Nanobody substitutions against toxin CcdB

Target, toxin CcdB from Pseudomonadota: MLRRSGAERRCARKHVYPNPSKTSKAHYPYLVNIQSPLLTDLATRLVIPLGKRSAFGGQAMQGVTPEIAFDGEELLLLTPQISSVSEKHLKNPAGSLAHLRDQIVGALDLAITGI

Starting nanobody: QVQLQESGGGLVQAGGSLRLSCAASEHTDSIVAVGWFRQAPGKEREFVAAIQFFLGRTYYADSVKGRFTISRDNAKRTQYLQMSSLKPEDTAVYYCAASEIGLGVSAEEDYDYWGQGTQVTVSS

The target site comprises strand residues L31, T44, L46, P49 and S83 to S86, helix residues K88 and H89, and loop residues N19 to S24, A43 and P80 to I82. Numbering is sequential along each chain, not by an antibody scheme. Every structure and outcome here is predicted, with no binding measurements behind it. Each variant is made from and compared with the current lead, initially the starting nanobody.

1. Problem: What does D to E at position 110, in CDR3, do? Solution: Predicted affinity is higher, and this variant becomes the current lead. D110 touches and hydrogen-bonds to target T23. E110 also reaches target S21 and K22, adding hydrogen bonds to S21 and the backbone of K22 and T23. The extra methylene probably brings the carboxylate within reach of this loop's donors.

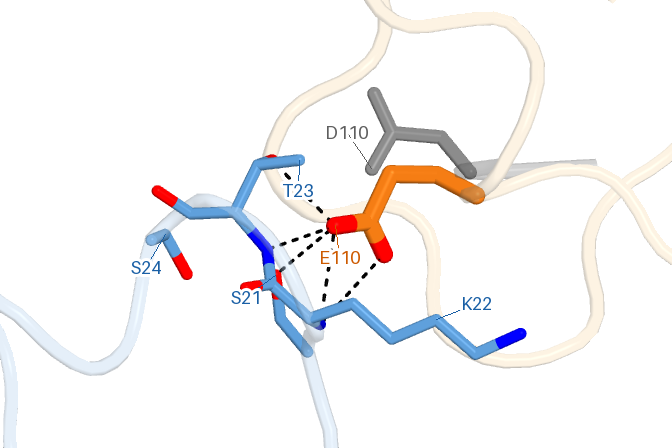
D to E at position 110, with the old side chain gray, the new one orange and target S21 to S24 blue. Each close-up shows one of several predicted models, with close polar atoms joined by dashes; some don't hold up in repeat predictions, and the text doesn't count them.

2. Problem: How does S to G at position 30, in CDR1, fare? Solution: The score is about level, so the current lead stays. Both residues only graze target A43, T44 and S86, suggesting that the serine hydroxyl contributes little.

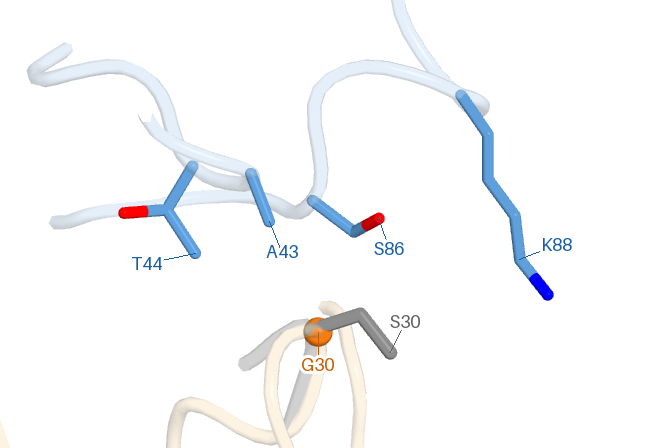
S to G at position 30, with target A43, T44, S86 and K88.

3. Problem: What follows from Q to S at position 52, in CDR2, with E to D at position 110? Solution: The variant is far inferior by the score. Position 52 loses its faint contact with target S83, and D110 falls back to target T23 alone. Undoing the earlier gain probably hurts, but S52 may add to the cost.

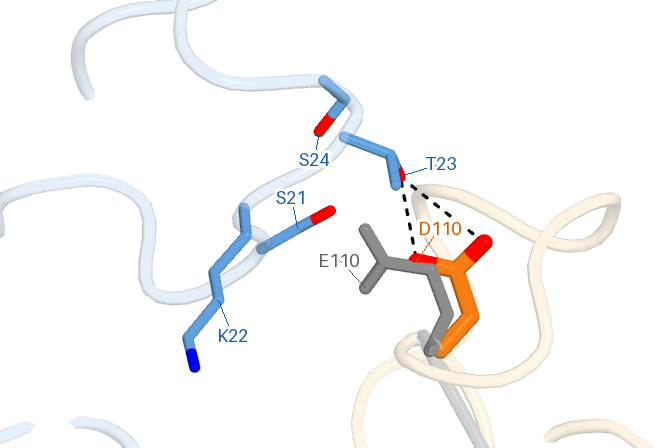
E to D at position 110, with target S21 to S24.

4. Problem: How does Q to E at position 52 fare with E to D at position 100, in CDR3? Solution: By the model, this variant is more likely to bind, and both substitutions enter the current lead. Position 52 still just brushes target S83. D100 keeps the backbone hydrogen bond to target S86, the salt bridge to K88 and the hydrogen bond to H89, while resting against S86 and H89 instead of K88. Binder G102 gains backbone hydrogen bonds to target S83 and S84. The shorter acid may seat CDR3 more closely, though neither substitution is isolated.

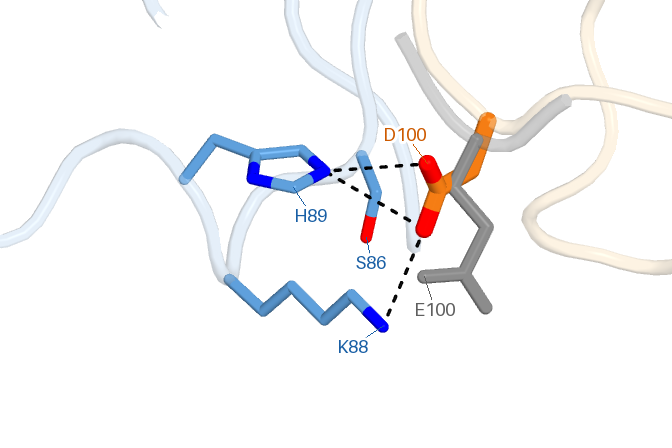
E to D at position 100, with target S86, K88 and H89.

5. Problem: What about L to V at position 55, in CDR2, with L to D at position 103, in CDR3? Solution: Predicted affinity is far lower, and the model cannot place the nanobody reliably. In the current lead, L55 grazes target I82 and L103 lies against target L31. A charge at that nonpolar contact is a plausible cause, but V55 may share responsibility.

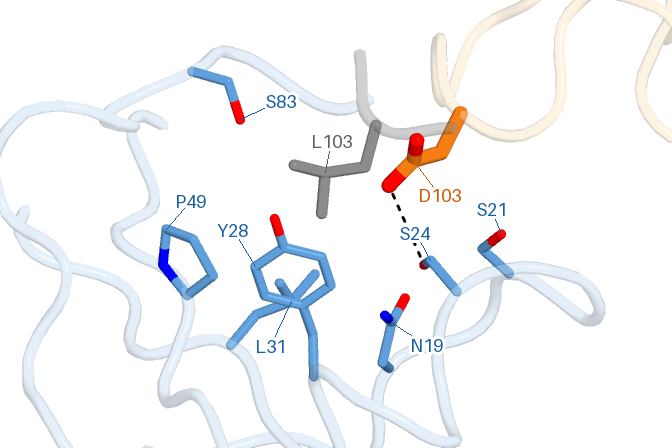
L to D at position 103, with target residues including N19, L31, P49 and S83.

6. Problem: Does S to L at position 106, in CDR3, matter? Solution: Predicted affinity is essentially unchanged, and the current lead stands. Neither residue touches the target consistently, so the added nonpolar surface apparently finds no partner.

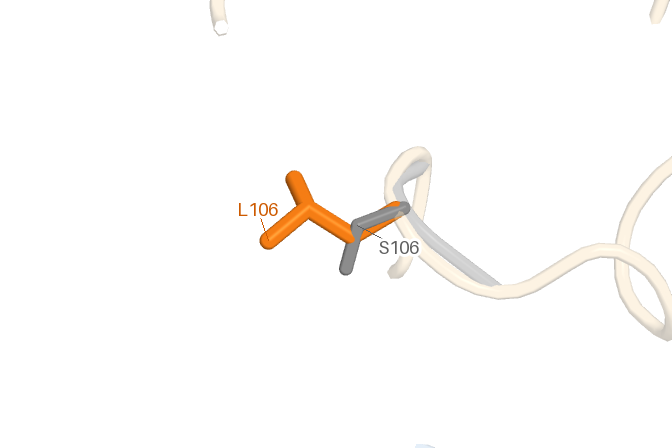
S to L at position 106, with no target residue near enough to draw.

7. Problem: What is the effect of D to V at position 100? Solution: The model finds this variant much less likely to bind and gives it no dependable pose. Valine cannot reproduce the side-chain bonds to target K88 and H89, and its branched, nonpolar shape probably suits this polar spot poorly.

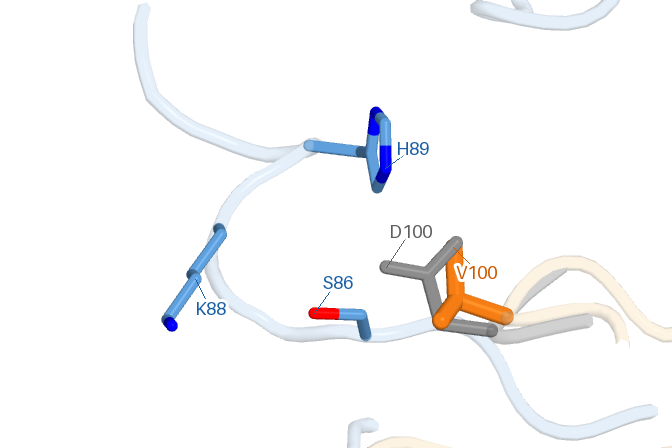
D to V at position 100, with target S86, K88 and H89.

8. Problem: How does S to T at position 30 fare with D to S at position 100? Solution: By the score, the pair is inferior. T30 stays as peripheral as serine. S100 retains hydrogen bonds to target H89 and the S86 backbone, but loses the K88 salt bridge. The missing charge is the likelier cause, though the substitutions are not separated.

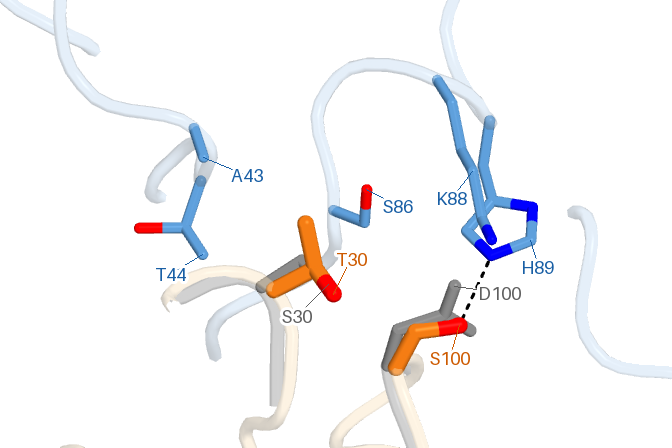
D to S at position 100 and S to T at position 30, with target A43, T44, S86, K88 and H89.

9. Problem: What does L to R at position 103 do? Solution: Predicted affinity is much lower, and no trustworthy pose emerges. A long, charged side chain presumably fits badly where leucine meets target L31.

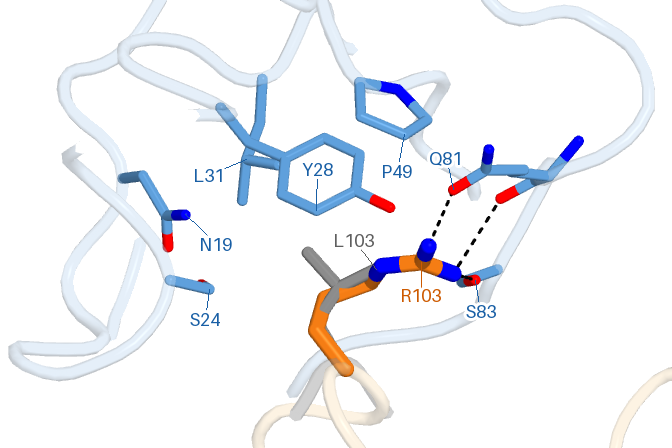
L to R at position 103, with target residues including Y28, L31, P49 and S83.

10. Problem: How does D to E at position 29, in CDR1, compare? Solution: The variant is about as likely to bind, by the model, and is not carried forward. D29 skims target A43 and T44, whereas E29 rests on A43. Alanine offers the acid no side-chain bonding partner, which may explain the tie.

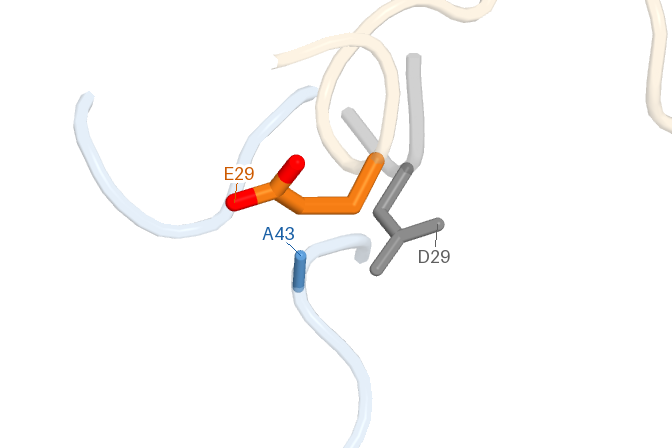
D to E at position 29, with target A43.

11. Problem: What follows from L to H at position 103 with Y to Q at position 113, both in CDR3? Solution: This variant is inferior by the score. H103 still touches target L31 and adds a hydrogen bond to N19, while position 113 loses its light contact with target K88. Binder I101, G102 and E109 also lose contacts. The polar ring may unsettle the loop, but Q113 could contribute.

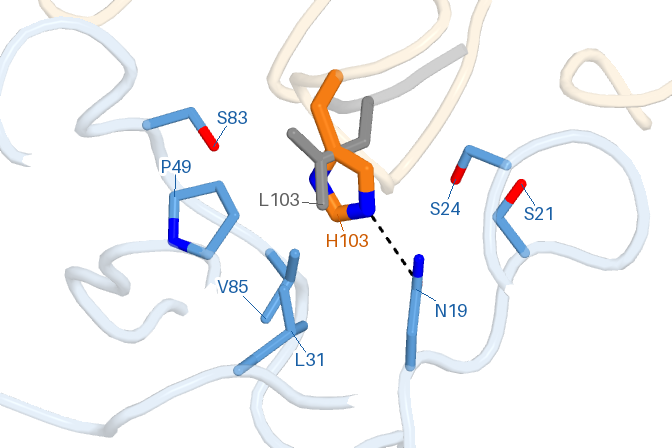
L to H at position 103, with target residues including N19, L31 and S83.

12. Problem: What does D to N at position 100 do? Solution: Predicted affinity is lower. N100 keeps the backbone hydrogen bond to target S86 but loses the K88 salt bridge and the H89 hydrogen bond. Asparagine is nearly aspartate's shape, so the comparison points to the charge.

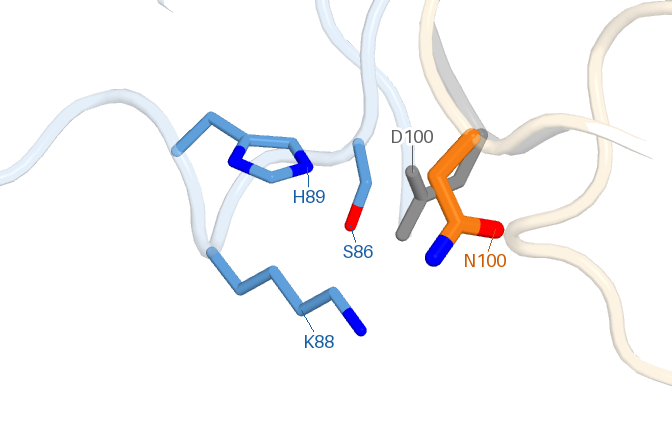
D to N at position 100, with target S86, K88 and H89.

13. Problem: How does D to E at position 100 fare with A to G at position 107, in CDR3? Solution: The two designs are comparable by the score, and the current lead remains. E100 preserves the bonds to target S86, K88 and H89. G107 has less contact with target T23 than alanine, while binder G104 gains a backbone hydrogen bond to it. Either acid appears workable at position 100.

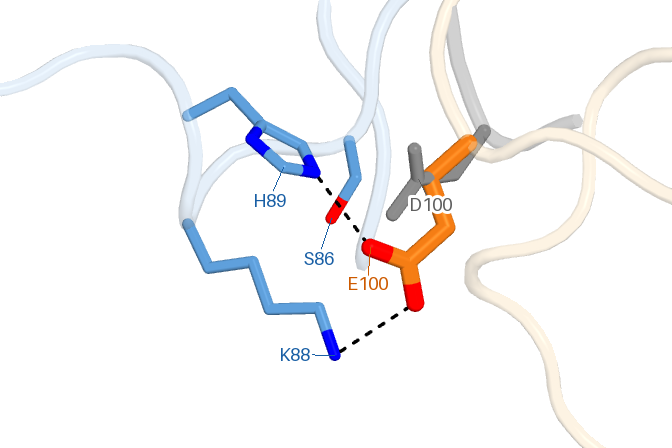
D to E at position 100, with target S86, K88 and H89.

14. Problem: What about D to G at position 29 with D to N at position 100? Solution: By the model, binding is far less likely. N100 again loses the bonds to target K88 and H89. The drop exceeds that of N100 alone, implicating G29 in this background. Contacts at position 29 do not explain it, since both residues only brush target A43 and T44.

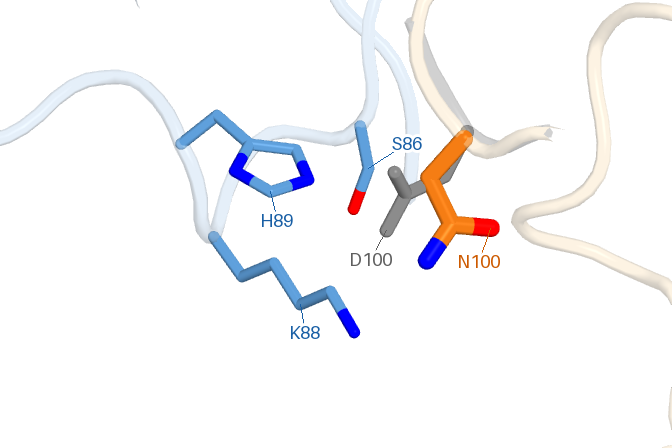
D to N at position 100, with target S86, K88 and H89.

15. Problem: What is the effect of F to L at position 54, in CDR2? Solution: The variant is superior by the score and becomes the current lead. L54 keeps the nonpolar contacts with target L46 and I82 and adds S83. The smaller, more flexible side chain may fit this patch better than a flat ring.

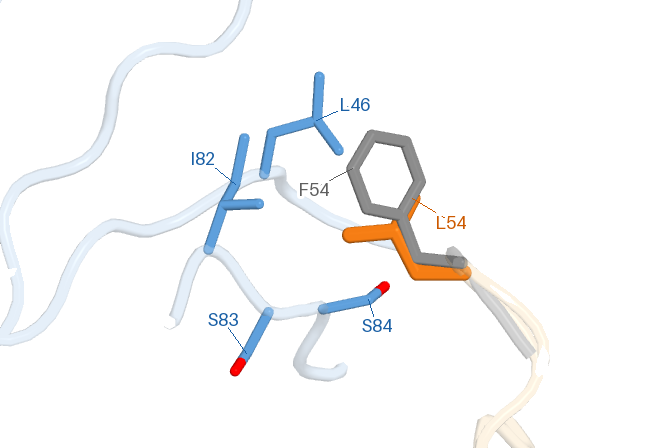
F to L at position 54, with target L46, I82, S83 and S84.

16. Problem: How does L to F at position 54 fare with D to E at position 100? Solution: Predicted affinity is lower. F54 gives up the contact with target S83, while E100 retains the bonds to target S86, K88 and H89. Variants 13 and 15 suggest that phenylalanine is the main cost.

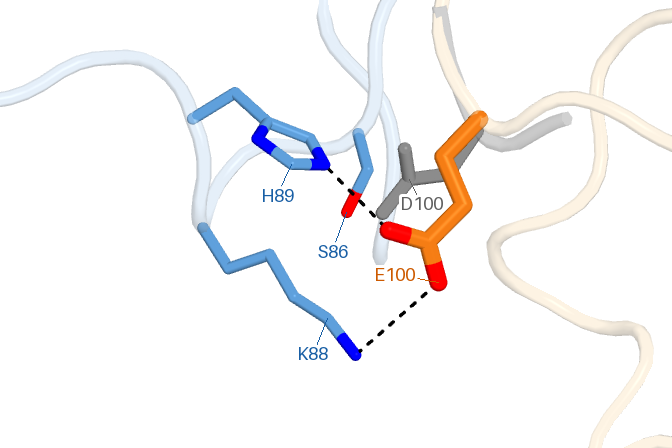
D to E at position 100, with target S86, K88 and H89.

17. Problem: What does L to S at position 103 do? Solution: The variant is far inferior by the score, and its placement is uncertain. L103 lies against target L31 and S83, and serine is probably too small and polar to fill that space.

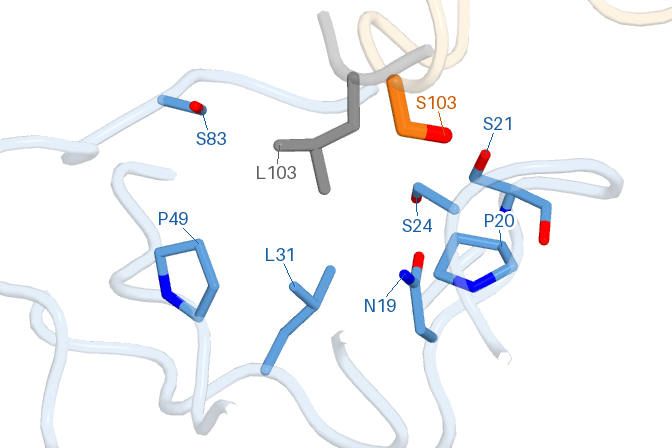
L to S at position 103, overlaid on the earlier design's pose, with target residues including L31, P49 and S83.

The best design is variant 15, which carries E52, L54, D100 and E110. It is far superior to the start by the score, and its interface is predicted with confidence.

Final nanobody: QVQLQESGGGLVQAGGSLRLSCAASEHTDSIVAVGWFRQAPGKEREFVAAIEFLLGRTYYADSVKGRFTISRDNAKRTQYLQMSSLKPEDTAVYYCAASDIGLGVSAEEEYDYWGQGTQVTVSS

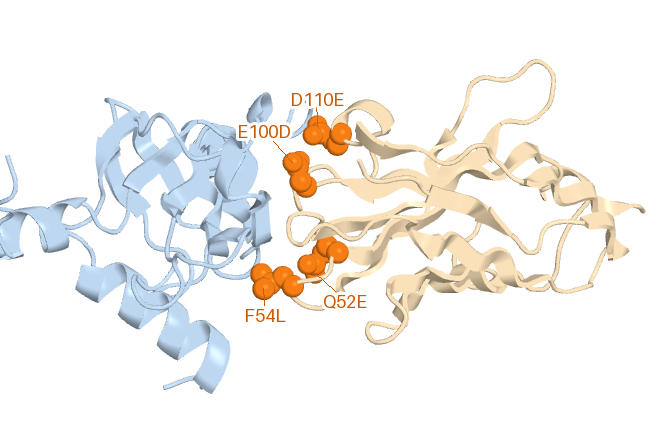
The final complex, with the target pale blue, the nanobody pale orange and side chains that differ from the start as orange spheres.

For this target, the predictions favor an acid at binder position 100 facing target K88 and H89, and glutamate at 110 reaching the target's S21 to T23 loop. They also favor leucine at 103 against target L31, and leucine over phenylalanine at 54 against target L46 and I82. Binder V32, R57, I101 and G102 make further contacts but are never varied, and the value of E52 alone is unresolved. The modest substitutions tried alone at 29, 30 and 106 make little difference. The predictions argue against removing the charge at 100, shortening the acid at 110, or placing a charged or small polar side chain at 103.